# An antibody Fv against acetolactate synthase

## The starting interface

The target is acetolactate synthase from Maritimibacter, possibly a single domain of it. All structures and binding outcomes here are computed, not measured.

Target sequence: MRRHIYFTTTEGYAGLIRPLDHARRMGFDLISVAAHQHGEGLDVTLTLAGLTDGAVATLAARIDGGLGCAITAPSEVAA

Starting design: VH: EVQLVESGGGLIQPGGSLRLSCAASGFTFSSYRMSWVRQAPGKGLEWVSVILNSGYTFYADSVKGRFTISRDNSKNTLYLQMSSLRAEDTAVYYCARILFTYLEYWGQGTMVTVSS VL: DIQMTQSPFTLSASVGDRVTITCRASQSGSKYLNWYQQKPGKAPKLLIYATSKLQSGVPSRFSGSESGTDFTLTISSLQPEDFATYYCQQHSMGIYTFGQGTKVEIK

Backbone model:
Amino acid sequence: MRRHIYFTTTEGYAGLIRPLDHARRMGFDLISVAAHQHGEGLDVTLTLAGLTDGAVATLAARIDGGLGCAITAPSEVAA
Amino acid sequence: EVQLVESGGGLIQPGGSLRLSCAASGFTFSSYRMSWVRQAPGKGLEWVSVILNSGYTFYADSVKGRFTISRDNSKNTLYLQMSSLRAEDTAVYYCARILFTYLEYWGQGTMVTVSS
Amino acid sequence: DIQMTQSPFTLSASVGDRVTITCRASQSGSKYLNWYQQKPGKAPKLLIYATSKLQSGVPSRFSGSESGTDFTLTISSLQPEDFATYYCQQHSMGIYTFGQGTKVEIK
């Protein structure tokens, strides 16, 4: 089942790469990444698959707790 | 200069509907997440809803199912469609531009009064 | 489920006083607390973001700090234009939560 994770970052490449690398290390299948600049930061939508809702929640909580990163909406089932 | 101007407030009876607008200027509207925040007379601030630049929407539990946030990027306008209004929805409604996790710029607000 | 406990509710002070307002988050790990100033009949205005960073145009007498789940706004020497209501605001997992407000009044 596919899930969207929505987040924002002020940390440039590091704020994008670190969440992606964490998703890779957890074993998620990466379906898509969309990132759009606003001000000095990025708004990002990750579409991931292959793991449980608990794993998605763990990844989202880690993104939200990271420096210069924040979850911008709840994770949702993707079509 | 960033400007946000709300309109559409007024007096309405319980159960009624009302649409608020927020005209934005001075920035690339489509690139920013936007929010509605309300303040009942003499009370504190209450977050109502957010719309992401992707178009995704999210709501406070108190308004979920009754309010719909939307945007028209071609008109640089944010909307709040309110339905099934209750007395406790009486408030000044502010629109705000979001940066990171904070409400960077605010409009001056529009008053909604729900009363018999 | 985040709750913000802001104290005091009302504070009476004189020009020149050092004023401290505290906001306690209900959950540890919250890193991004923001402060807003609101004068009567006006919209709120962002004062401090990311716990301790001053918004452009905000005087240096304002400062923010944190210790655990306690966040503090300090006005080092209160000025006449600082009589207002102050709100803290936290963000977690897409949700924005405000404190109840602290009204700073002239003694």

Numbering is sequential along each chain. Antibody residues carry VH or VL, and other numbered residues belong to the target.

VH Arg33 forms a salt bridge with target Asp43, while VH Phe100 lies between the Thr8 strand and the Gly68–Ala70 loop. CDR-H2 covers Tyr6 and residues around Pro74, and VL hydrogen-bonds to Asp64 and the backbone of Gly68 and Ile71. Each variant is built from, and compared with, the baseline: the leading design at that point.

## The VH loops and their VL neighbors

VH Asn53 hydrogen-bonds to target Asp43, VH Phe100 spans strand and loop, VH Leu103 has no steady contact, and VL Gly94 bonds to the Ile71 backbone. What does VH N53F + F100L + L103F + VL G94A do?

It brings a large predicted loss. The model cannot place the antibody reliably, so no single mutation can be blamed.

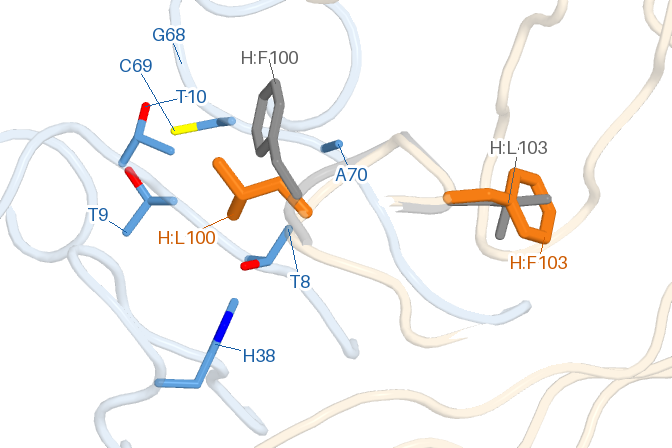
VH F100L + L103F overlaid on the earlier pose near target Thr8, Thr10 and Cys69, with old side chains gray, new ones orange and target residues blue. Each close-up shows one of several predicted models, with close polar atoms joined by dashes; the description keeps to bonds found in a majority of the models.

VH Tyr56 rests on target Tyr6, Ala73 and Glu76, while VL Lys31 grazes Gly65 and Leu67. How does VH Y56N + VL K31Y fare?

This variant is expected to be a much weaker binder. Its placement is uncertain, though small, polar asparagine may cover Tyr6 poorly.

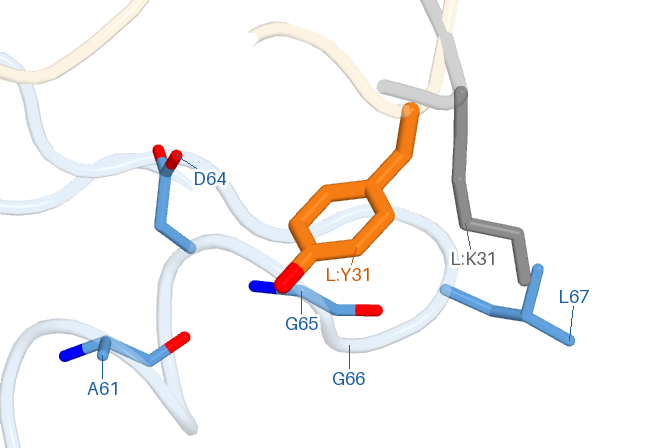
VL K31Y overlaid on the earlier pose beside target Asp64, Gly65 and Leu67.

VH Ser31 brushes target His38, VH Asn53 bonds to Asp43, VH Tyr56 covers Tyr6, and VL His91 bonds to the Ile71 backbone. What follows from VH S31P + N53R + Y56L + VL H91M?

The set is predicted to strengthen binding and becomes the baseline. VH Pro31 settles against His38, VH Arg53 hydrogen-bonds to His36, VH Leu56 keeps Tyr6 and Glu76, and VL Met91 lies along Ile71 and Thr72. Added packing around the histidines may help, but no mutation is isolated.

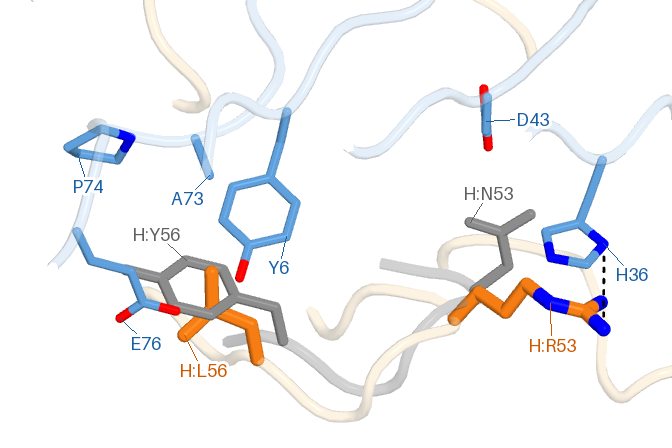
VH Y56L + N53R with target Tyr6, His36, Asp43 and Glu76.

VH Arg53 now engages target His36, VH Phe100 meets Thr8 and Cys69, and VL Met91 and VL Gly94 border Ile71. What about VH R53N + F100H + VL M91H + G94A?

A large loss is predicted, with no dependable structure. Two mutations restore starting residues, while the others alter VH Phe100 and VL Gly94, as the first variant did, casting suspicion on those sites.

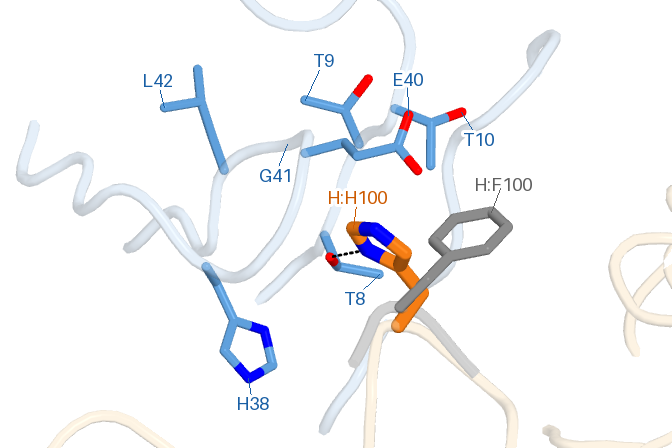
VH F100H near target Thr8, Thr10 and His38.

VH Pro31 touches target His38, VH Arg53 holds His36, VH Leu56 meets Tyr6 and Glu76, and VL Thr51 has no steady partner. Where does VH P31S + R53P + L56Y + VL T51I lead?

It is predicted to weaken binding sharply. VH Ser31 only skims His38, VH Pro53 loses His36, VH Tyr56 keeps just Tyr6, and VL Ile51 stays clear. Loosening contact with both histidines is a plausible cause.

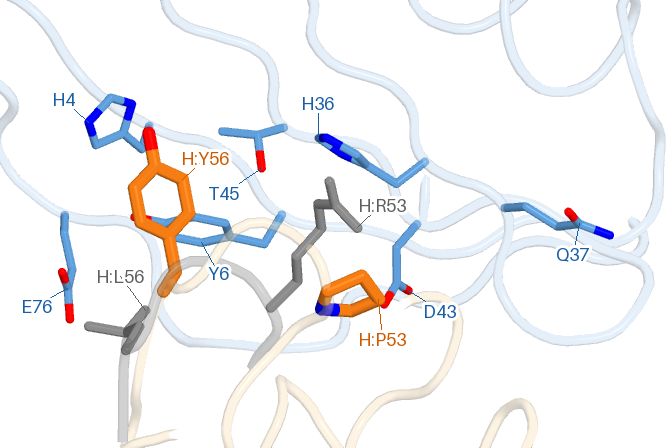
VH L56Y + R53P with target Tyr6, His36, Asp43 and Glu76.

VH Arg53 bonds to target His36, and VH Phe100 touches Thr8, Thr10, Gly68 and Cys69. What happens with VH R53Y + F100Y?

The predicted loss is large. Without a trustworthy model of the complex, contacts cannot explain it.

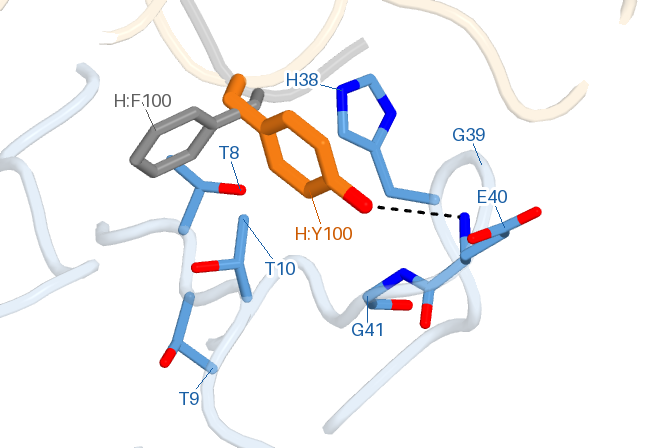
VH F100Y near target Thr8, Thr10 and His38.

## Along the Asp64–Val77 stretch

VH Phe58 lies on target Ala73 and Pro74, while VL Thr51 has no lasting contact. How does VH F58W + VL T51I compare?

The result is a predicted gain, and both mutations carry forward. VH Trp58 extends its coverage to Thr72 and Val77. Since VL Ile51 makes no steady contact, the larger ring on this mostly nonpolar patch is the likelier cause.

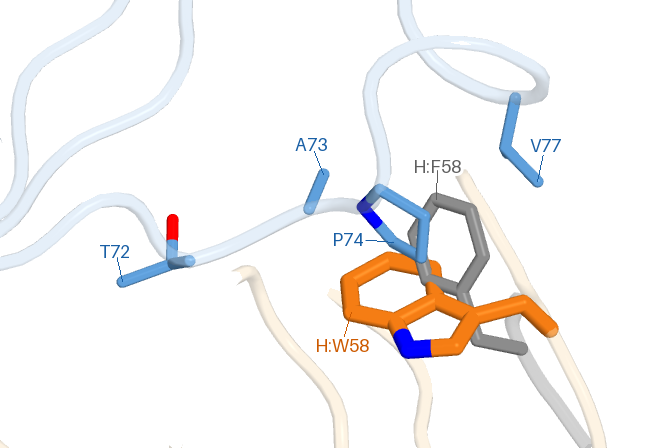
VH F58W with target Thr72, Ala73, Pro74 and Val77.

VH Trp58 covers that patch, and VL Tyr32 touches target Gly68 and bonds to its backbone. What does VH W58Y + VL Y32A do?

It is expected to be a weaker binder. VH Tyr58 reaches only Pro74, and VL Ala32 loses the loop. Reduced coverage probably outweighs a new bond from VL Ser92 to Asp64.

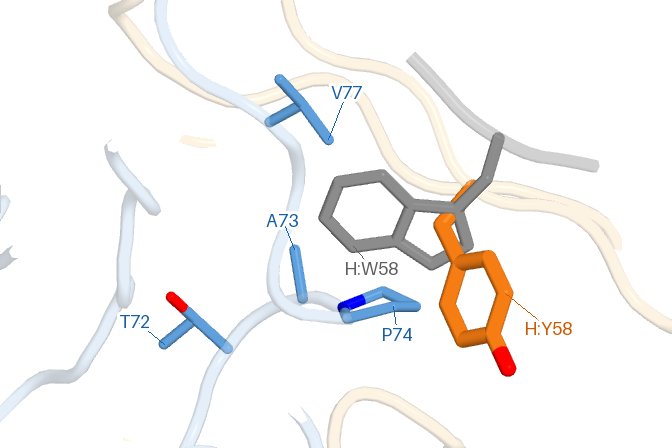
VH W58Y with target Thr72, Ala73, Pro74 and Val77.

VL Lys31 now bonds to the target backbone at Asp64, Gly66 and Cys69, while VL Met93 rests against Asp64 and Ile71. How does VL K31N + M93R fare?

Predicted binding falls steeply, and the pose is unresolved. Asparagine may be too short to reach that backbone, or arginine may sit poorly beside nonpolar Ile71.

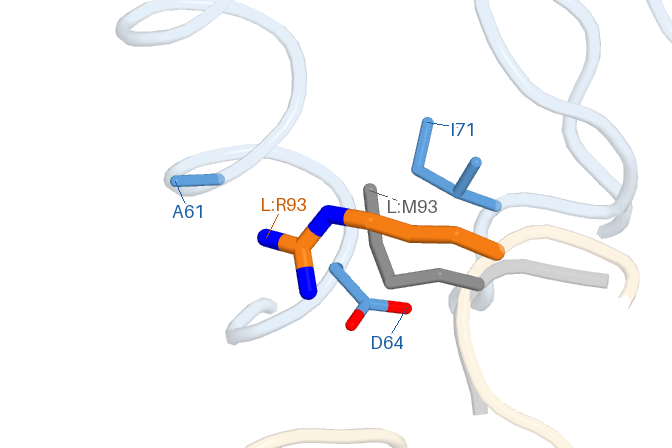
VL M93R near target Ala61, Asp64 and Ile71.

VH Leu52 touches target Tyr6, and VL Tyr32 bonds to the Gly68 backbone. What comes of VH L52D + VL Y32F?

The pair is predicted to strengthen binding and joins the baseline. VH Asp52 scarcely reaches Tyr6, but VL Phe32 lies across Gly65, Gly68 and Ala70, and VL Ser92 and VL Met93 bond to Asp64. Glycines leave backbone exposed for a flat ring, which may offset lost hydrogen bonds, including that of VH Arg53 to His36. Neither mutation is tested alone.

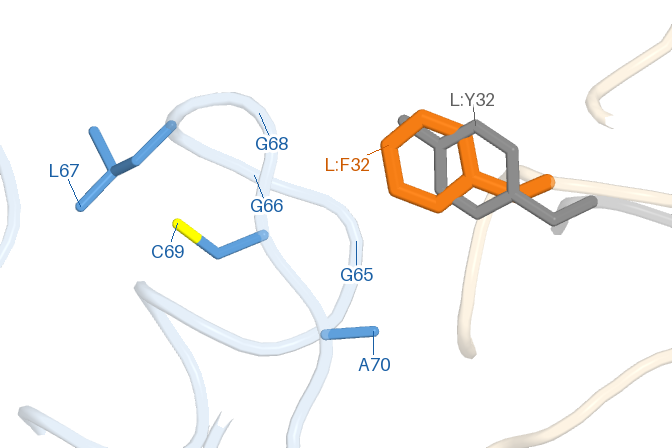
VL Y32F with target Gly65, Gly68 and Ala70.

## Across the strands and loop

VH Tyr32 touches target His38, VH Leu56 meets Tyr6 and Val77, VH Phe100 spans Thr8–Thr10 and Cys69, and VL Met93 contacts Asp64 and Ile71. What about VH Y32H + L56R + F100Q + VL M93L?

This variant is expected to be a far weaker binder. VH His32 and VH Arg56 gain hydrogen bonds to His38 and Tyr6, but VH Gln100 keeps only Thr8, and VL Leu93 trades Ile71 for Ala60. The new bonds apparently cannot replace the lost packing.

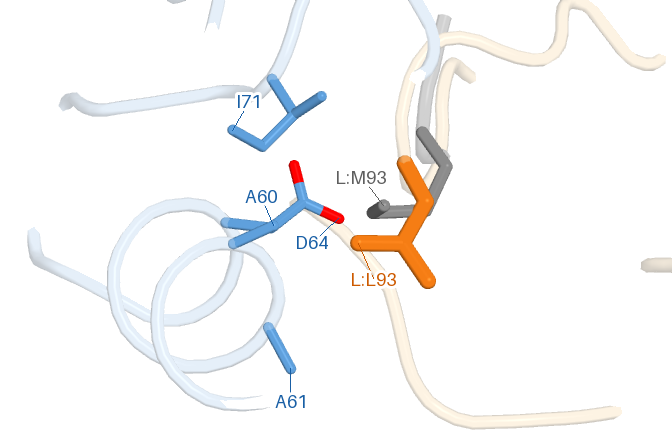
VL M93L with target Ala60, Asp64 and Ile71.

VH Arg33 engages target Asp43 and Thr8, VH Arg53 touches His36, VL Phe32 covers the glycine-rich loop, and VL Ile95 meets Pro74. What follows from VH R33N + R53L + VL F32Q + I95L?

A large predicted loss follows, with no reliable pose. Removing the salt bridge and the ring could each contribute.

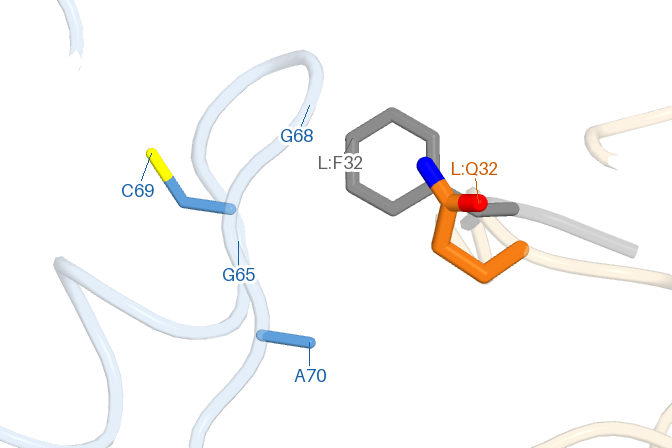
VL F32Q near target Gly65, Gly68 and Ala70.

VH Arg53 rests on target His36, and VH Phe100 on Thr8–Thr10 and Cys69. How does VH R53Y + F100Y fare on this baseline?

It is predicted to weaken binding, though less severely than before. VH Tyr53 keeps His36, touches Asp43 and bonds to Thr45, while VH Tyr100 retains the old contacts. VL Phe32 slips off Gly68, but the contacts otherwise explain little.

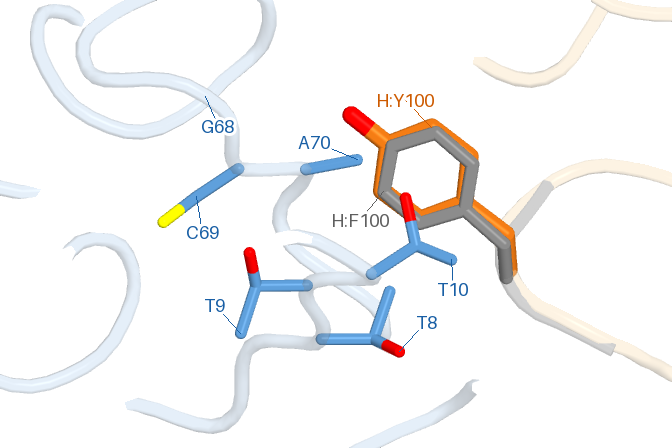
VH F100Y with target Thr8, Thr9, Thr10 and Cys69.

VH Tyr32 leans on target His38, and VL Gly94 forms a backbone-to-backbone bond with Ile71. What does VH Y32I + VL G94L do?

The predicted loss is large and the placement uncertain. As with the alanine variants, a side chain at VL 94 may obstruct the close backbone approach.

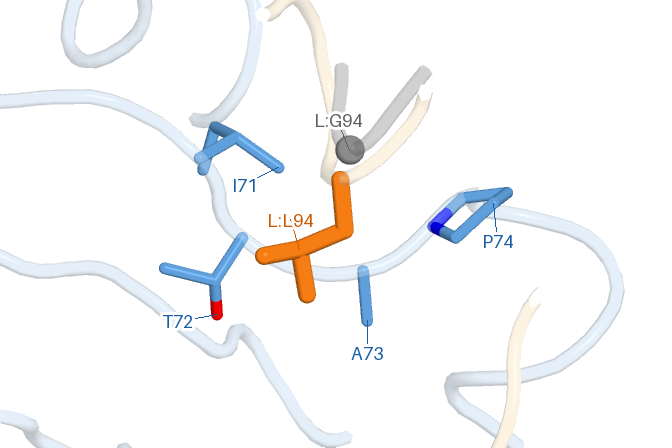
VL G94L overlaid on the earlier pose beside target Ile71–Pro74.

VH Arg53 contacts target His36, and VL Phe32 covers Gly65, Gly68 and Ala70. Where does VH R53I + VL F32S lead?

It gives a predicted loss. VH Ile53 keeps His36, but VL Ser32 leaves the loop, and the VL bonds to Asp64 disappear, as does the VH Arg33 bond to Thr8. The missing ring is the likelier cause.

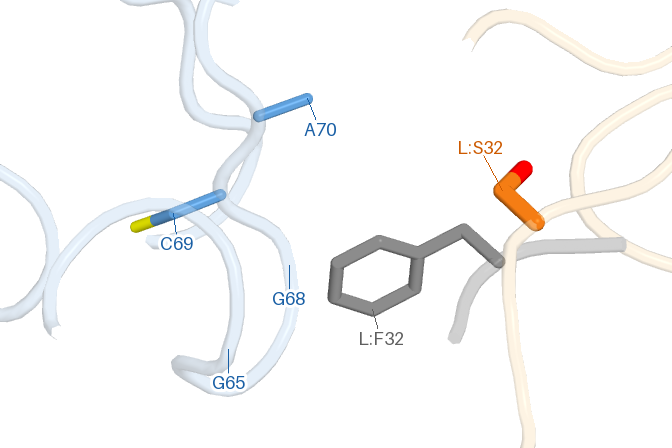
VL F32S near target Gly65, Gly68 and Ala70.

## What the target wants

The best design carries VH S31P + L52D + N53R + Y56L + F58W + VL Y32F + T51I + H91M. It has a confidently modelled interface and is expected to be a much stronger binder than the start.

Final design: VH: EVQLVESGGGLIQPGGSLRLSCAASGFTFSPYRMSWVRQAPGKGLEWVSVIDRSGLTWYADSVKGRFTISRDNSKNTLYLQMSSLRAEDTAVYYCARILFTYLEYWGQGTMVTVSS VL: DIQMTQSPFTLSASVGDRVTITCRASQSGSKFLNWYQQKPGKAPKLLIYAISKLQSGVPSRFSGSESGTDFTLTISSLQPEDFATYYCQQMSMGIYTFGQGTKVEIK

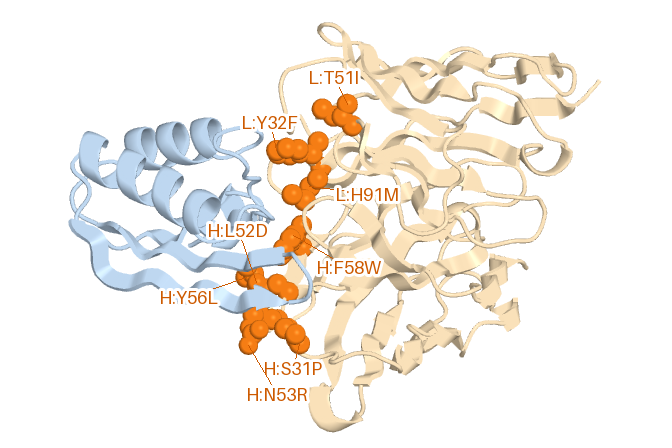
The final complex, with the target pale blue, the antibody pale orange and side chains changed from the start as orange spheres.

The predictions favor three aromatic anchors: VH Trp58 over target Thr72–Pro74 and Val77, VH Phe100 between Thr8–Thr10 and Cys69, and VL Phe32 on the glycine-rich loop. They also favor VH Arg33 opposite Asp43, VH Arg53 at His36, VH Pro31 and VH Tyr32 at His38, VH Leu56 on Tyr6, and flexible, nonpolar VL Met91 and VL Met93 along Ala70–Thr72.

They argue against small or polar replacements for the rings, any side chain at VL Gly94, and trading packing for extra hydrogen bonds. Because mutations always came in groups, each preference remains an inference.